The starting design is a nanobody modelled against the bacterial XisI protein.

Target sequence: MEKIVTCYQTCIKRVLSAYQELNTEWSKVELIFDDEHRHYMAYRVGWFKHKRIHFCLVHIDICDDMVIIQANNTEDLIDENLITQGIPSDKICLGLLPPDVRKSVGWANQTG

Starting nanobody: ELQLVESGGGLVQAGGSLTVSCAASGFTIRNAYMGWSRQAPGKERELVAMIKIRGTITYADTVEGRFTISRDNAKNTLYLQMNSLKPEDTAMYYCVAIAKGRVGFGLRQGPYWGQGTQVTVSG

Here is the predicted structure of the unmutated complex.
């Protein structure tokens, strides 16, 4: 369990770190890695004139031995990138459906 | 603008078969996670089947072996073939897409739902 989680953390950080190259004239990408609570995020942050630019590009959690894609607001296939880094496809699931809806298809529940 | 339009629902006898369709517009279904959910009277909505972008399919235990999800990328249409229907399968069937829509200067991935098509299994 713990060695697998450390491997997943490394893979996730590699995938998200690629987004640091996507700075624009008006915004930068900020990475947020919380190993203790197993939250991993990339945000776009900046200003276009007087308009605030602040939104999530990618949010990935680890819950038990599952990798949960909570948000993917990029044009990339994040699950494909995670698989390329070594995370098995059956360990990746989507967090964009209500939990009670998800349990009908046998996806792992989330435990703290 | 993202739209999902279900069709093909109806009344069918127990043991019969029915195919429901979901026509998608405003995005390419090959680039989205597509699925079917259902809601029976007095029950919560449940996911029945899902097909991932790479083609991996999952089914609810209650329908596995009886239902088949498929997609036609050329027609941008999702299907659910339902065989060996039971009265318990009576529900409003909804198409769902986890797809990316434009919002301002960015994208927003979210579940997008259709309006549903009724399937009623008698007997």

All structures and binding effects here are computed, not measured, and may be mistaken. Residues are numbered sequentially along each chain, without an antibody numbering scheme.

The nanobody's CDR3 lays Lys100, Leu107 and Gln109 along the target's Asn72 to Asp76. Binder Tyr33, Met50 and Ile98 cover a hydrophobic patch of target Leu94, Leu96 and Leu97, and Tyr33 also hydrogen-bonds to target Asp79. CDR2 meets target Leu77 and Glu80, while framework Leu47 rests on target Val101 and Val105.

Each candidate mutates the reference, meaning the best nanobody so far, and is compared with it.

## Candidate 1: Position 105

Phe105→Leu is predicted to be harmful. This CDR3 phenylalanine has no persistent target contact, yet with leucine the nanobody cannot be placed reliably. The contacts do not explain the loss.

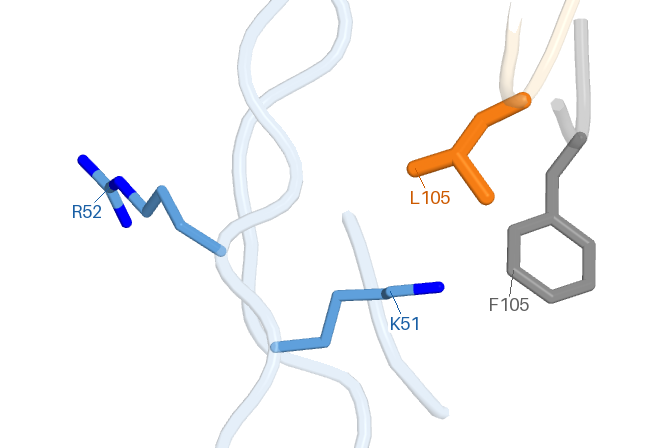
Phe105→Leu near target Lys51 and Arg52, with the old side chain gray, the new one orange and target residues blue. Each close-up shows one of several predicted models, with close polar atoms joined by dashes; only those that persist from model to model count as bonds in the text.

## Candidate 2: Positions 53 and 100

With Ile53→Leu + Lys100→Glu, predicted affinity decreases. In the reference, Ile53 touches target Leu77, and Lys100 hydrogen-bonds to the backbone of target Thr74 and Asp76. A glutamate side chain cannot donate such bonds and brings negative charge to an acidic region. That is a plausible cause, but the new pose is uncertain and neither mutation is tested alone.

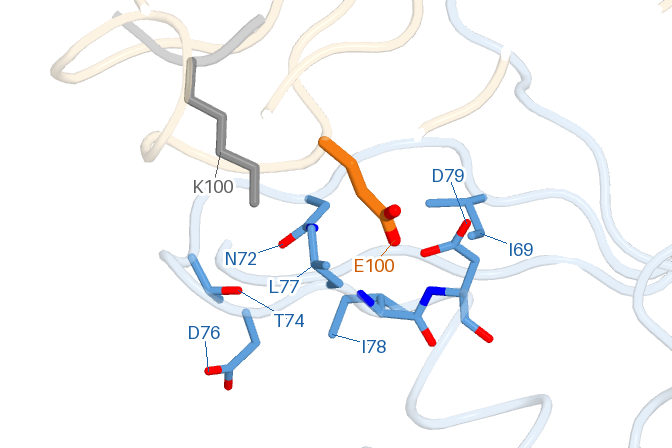
Lys100→Glu, overlaid on the reference pose, near target Thr74, Asp76 and Asp79.

## Candidate 3: Positions 33 and 107

Tyr33→Phe + Leu107→Gly gives a large predicted loss. Phenylalanine lacks the hydroxyl for bonding to target Asp79, and glycine removes the side chain lying against target Asn73, Thr74 and Glu75. No dependable binding arrangement emerges, and either mutation could be responsible.

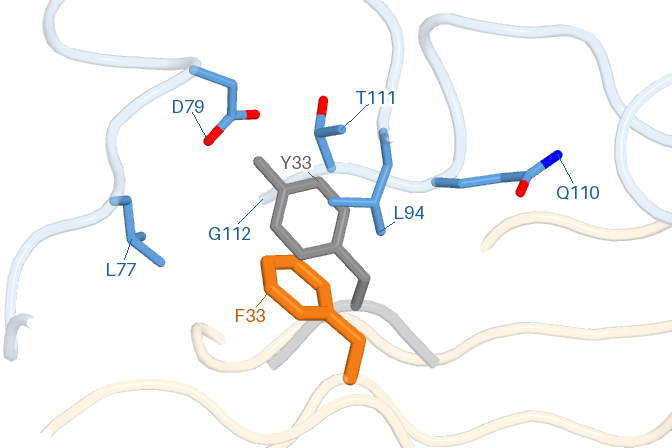
Tyr33→Phe with target residues including Leu77, Asp79 and Leu94.

## Candidate 4: Positions 58 and 107

Thr58→His + Leu107→Met is disfavored by the calculation. Thr58 only grazes target Val105 and Trp107, whereas binder Leu107 sits against the loop around target Thr74. Histidine adds bulk and methionine adds flexibility, but the resulting complex is too uncertain to show which matters.

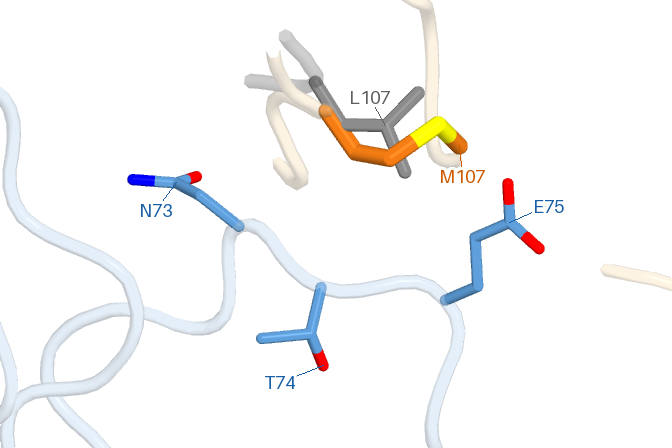
Leu107→Met beside target Asn73, Thr74 and Glu75.

## Candidate 5: Position 111

Pro111→Leu makes predicted binding much stronger. The CDR3 proline only brushes target Leu96 and Leu97, while leucine packs against target Pro98. Binder Tyr33, Glu44 and Arg45 also gain packing on target Asp79, Asp100 and Val101, respectively, although binder Arg54 loses its salt bridge to target Glu80. The longer nonpolar side chain may help the whole interface settle. This candidate becomes the reference.

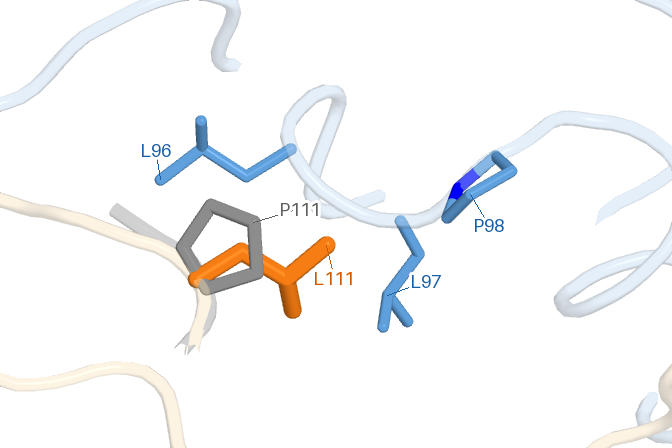
Pro111→Leu beside target Leu96, Leu97 and Pro98.

## Candidate 6: Position 57

Ile57→Leu is predicted to be harmless, with no clear gain. Neither side chain keeps hold of the target from this CDR2 position. A salt bridge from binder Lys52 to target Asp79 disappears without evident cost, and the reference stays as it is.

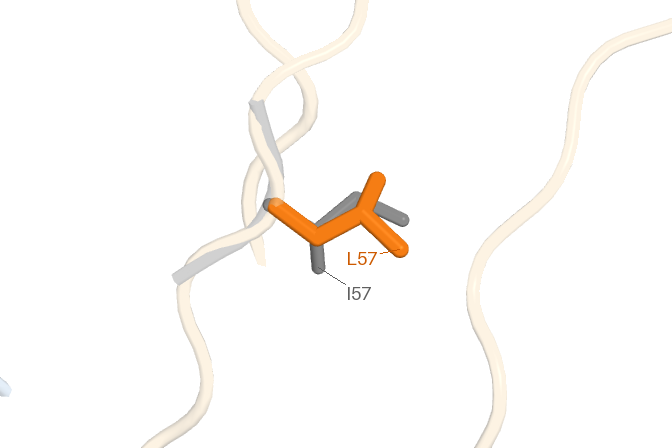
Ile57→Leu, with no target residue close enough to be drawn.

## Candidate 7: Position 107

After Leu107→Gln, predicted affinity decreases sharply. Glutamine trades leucine's packing on target Thr74 and Glu75 for a hydrogen bond to the Thr74 backbone. Elsewhere, binder Glu46 loses its packing on target Ser104, and binder Lys52 its bridge to target Asp79. Leucine's nonpolar shape seems worth more here than a new hydrogen bond, even against a polar loop.

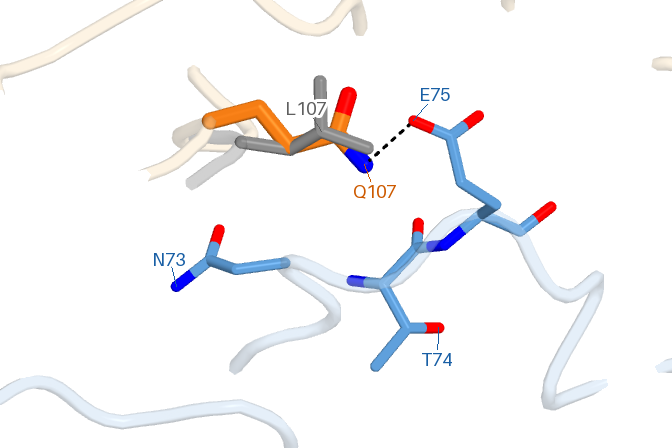
Leu107→Gln alongside target Asn73, Thr74 and Glu75.

## Candidate 8: Position 53

Ile53→Pro is predicted to be helpful and is carried forward. Both residues lie against target Leu77, and some framework contacts with target Asp100, Val101 and Ser104 are lost, so contacts do not account for the gain. Proline restricts the backbone and may hold CDR2 in a suitable shape.

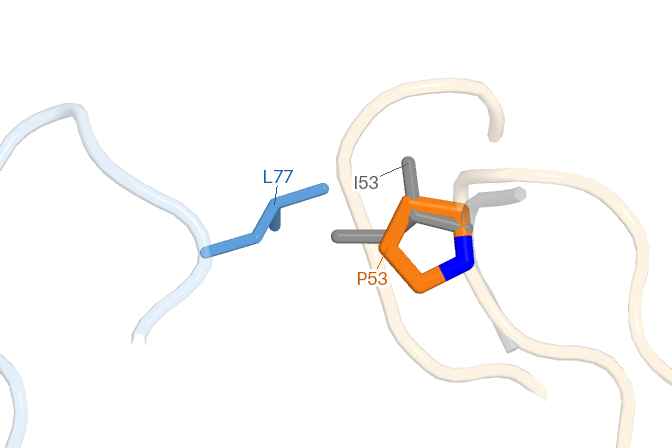
Ile53→Pro next to target Leu77.

## Candidate 9: Positions 52 and 105

The calculation strongly disfavors Lys52→Asp + Phe105→Leu. The salt bridge from binder Lys52 to target Asp79 gives way to two neighboring negative charges. Binder Phe105, which in this reference nestles against target Phe48, Lys51 and Ile53, becomes a leucine that reaches only the last of these. Repulsion and reduced packing may both contribute, despite new packing of binder Thr58 on target Trp107.

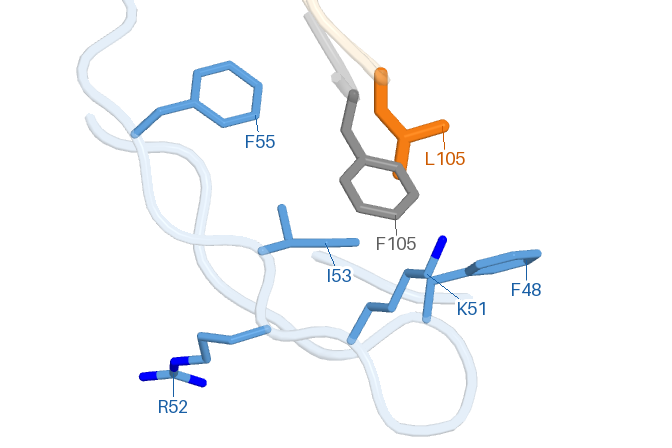
Phe105→Leu with target residues including Phe48, Lys51 and Ile53.

## Candidate 10: Positions 101 and 105

Gly101→Arg + Phe105→Leu gives a predicted gain, and both mutations enter the reference. Neither new residue contacts the target steadily, and the phenylalanine's packing is gone. The framework engages more, however: binder Glu44 and Ala60 meet target Asp100 and Ser104, and binder Leu47 regains a backbone hydrogen bond with target Val101.

An altered CDR3 may seat the nanobody differently, though neither mutation can take the credit alone. Since Leu105 is compatible with a gain here, Asp52 becomes the likelier cause of the loss in candidate 9.

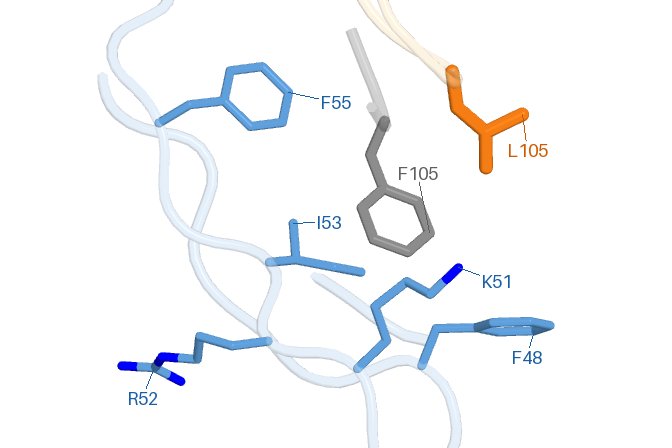
Phe105→Leu shown with target Phe48, Lys51, Arg52, Ile53 and Phe55.

## Candidate 11: Positions 33 and 100

With Tyr33→His + Lys100→Ser, predicted binding is much weaker. Histidine keeps the hydrogen bond to target Asp79 and the contact with target Leu94, but no longer packs against Asp79. Serine just skims target Thr74 and appears too short to make lysine's bonds to the target backbone. The two effects cannot be separated.

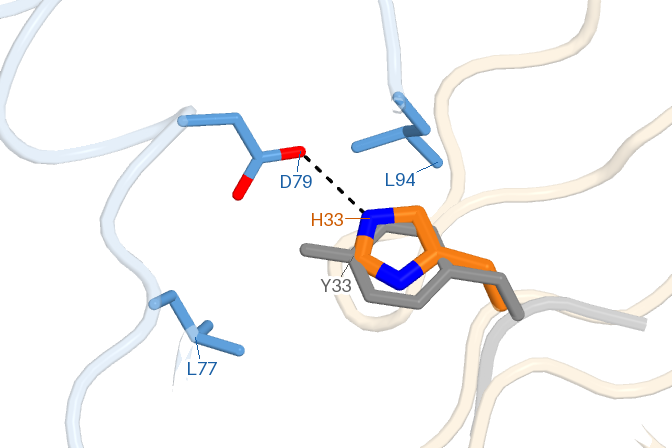
Tyr33→His near target Leu77, Asp79 and Leu94.

## Candidate 12: Positions 54 and 100

Arg54→Tyr + Lys100→Leu is predicted to be harmful. Tyrosine keeps arginine's contact with target Leu77 but not with Glu80. Leucine lies along target Asn73 to Glu75 without lysine's hydrogen bonds, and binder Arg102 loses a salt bridge to target Glu75. Packing may be a poor substitute for a hydrogen-bond donor at position 100, though the paired mutation clouds this inference.

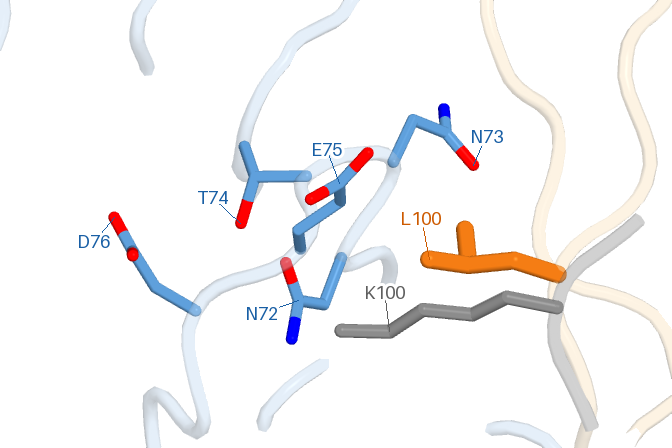
Lys100→Leu along target residues Asn72 to Asp76.

## Candidate 13: Position 108

Arg108→Lys leaves predicted affinity about the same and is not adopted. Both side chains are positive and make only glancing contact with target Asn73, so the interface changes little.

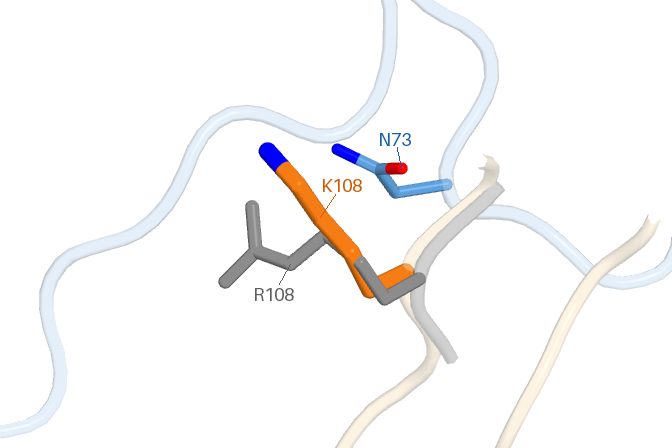
Arg108→Lys near target Asn73.

## Candidate 14: Position 53

Pro53→Gln brings a predicted loss. Glutamine still touches target Leu77, so the contacts offer no explanation. Proline now outperforms both isoleucine and glutamine, which fits the idea that its constrained backbone matters.

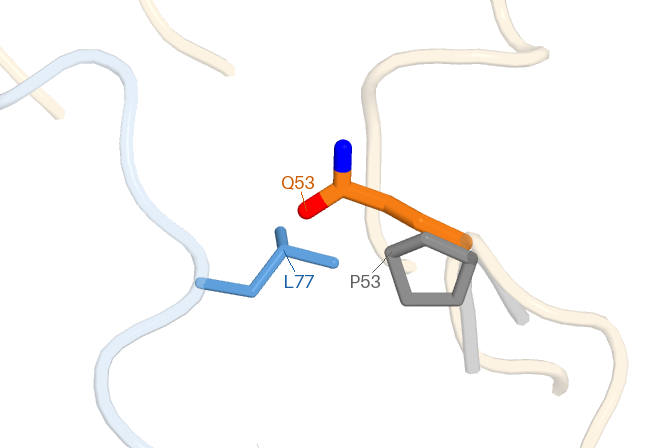
Pro53→Gln next to target Leu77.

## Candidate 15: Positions 54 and 102

Arg54→Ala + Arg102→Pro is roughly neutral in the calculation, and the reference is kept. Alanine retains contact with target Glu80 but not Leu77, and proline gives up the salt bridge to target Glu75. Both arginines appear dispensable, unless opposing effects cancel.

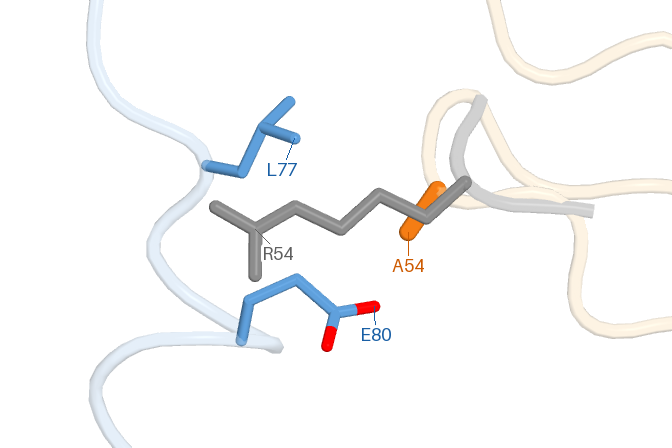
Arg54→Ala beside target Leu77 and Glu80.

## Candidate 16: Positions 107 and 109

For Leu107→Tyr + Gln109→Met, predicted affinity decreases greatly. Methionine preserves glutamine's packing on target Asn72 and Leu96 and its backbone hydrogen bond to target Asn73. Tyrosine keeps contact with target Glu75 but loses Thr74, and binder Arg102 loses its salt bridge. A poorly fitting aromatic ring is a reasonable suspect, but methionine may contribute too.

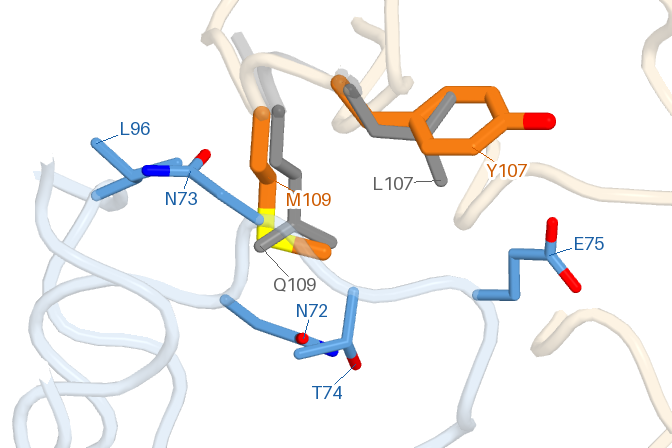
Leu107→Tyr + Gln109→Met with target Asn72 to Glu75 and Leu96.

## What this target asks of a binder

The best design is candidate 10, which carries Ile53→Pro + Gly101→Arg + Phe105→Leu + Pro111→Leu. Its predicted binding is much stronger than the starting design's, and its interface is modelled with confidence.

Final nanobody: ELQLVESGGGLVQAGGSLTVSCAASGFTIRNAYMGWSRQAPGKERELVAMIKPRGTITYADTVEGRFTISRDNAKNTLYLQMNSLKPEDTAMYYCVAIAKRRVGLGLRQGLYWGQGTQVTVSG

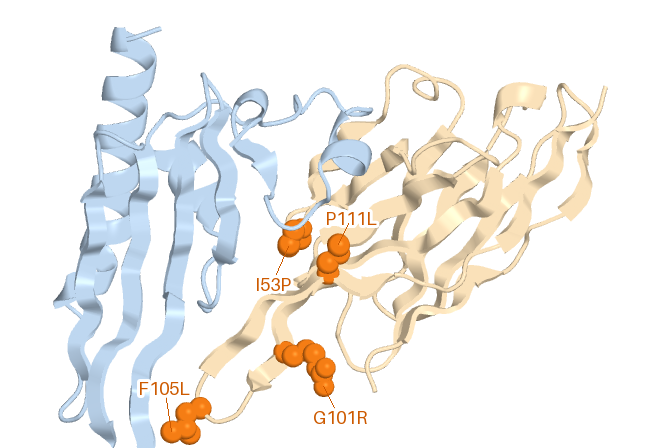
The whole final complex, with the target pale blue, the binder pale orange and side chains that differ from the start as orange spheres.

The predictions favor nonpolar cover for the target's Leu94, Leu96, Leu97 and Pro98, supplied by binder Tyr33, Met50, Ile98 and Leu111, with Leu111 the clearest single gain. Framework Arg45, Leu47 and Trp113 extend the interface over target Val101, though their roles are untested. Single mutations also support leucine at binder position 107, against target Thr74 and Glu75, and proline at position 53, against target Leu77. Binder Arg101 and Leu105 are supported only as a pair.

On the less certain evidence of paired mutations, the predictions favor hydrogen-bond donors facing the target's acidic stretch: binder Tyr33 and Lys52 toward target Asp79, and the long Lys100 toward the backbone of target Thr74 and Asp76. They argue against acidic residues at binder positions 52 and 100, and against replacing Leu107 with something tiny, polar, more flexible or aromatic. Binder positions 57 and 108 tolerate conservative swaps, and individual salt bridges can be lost without a net predicted penalty.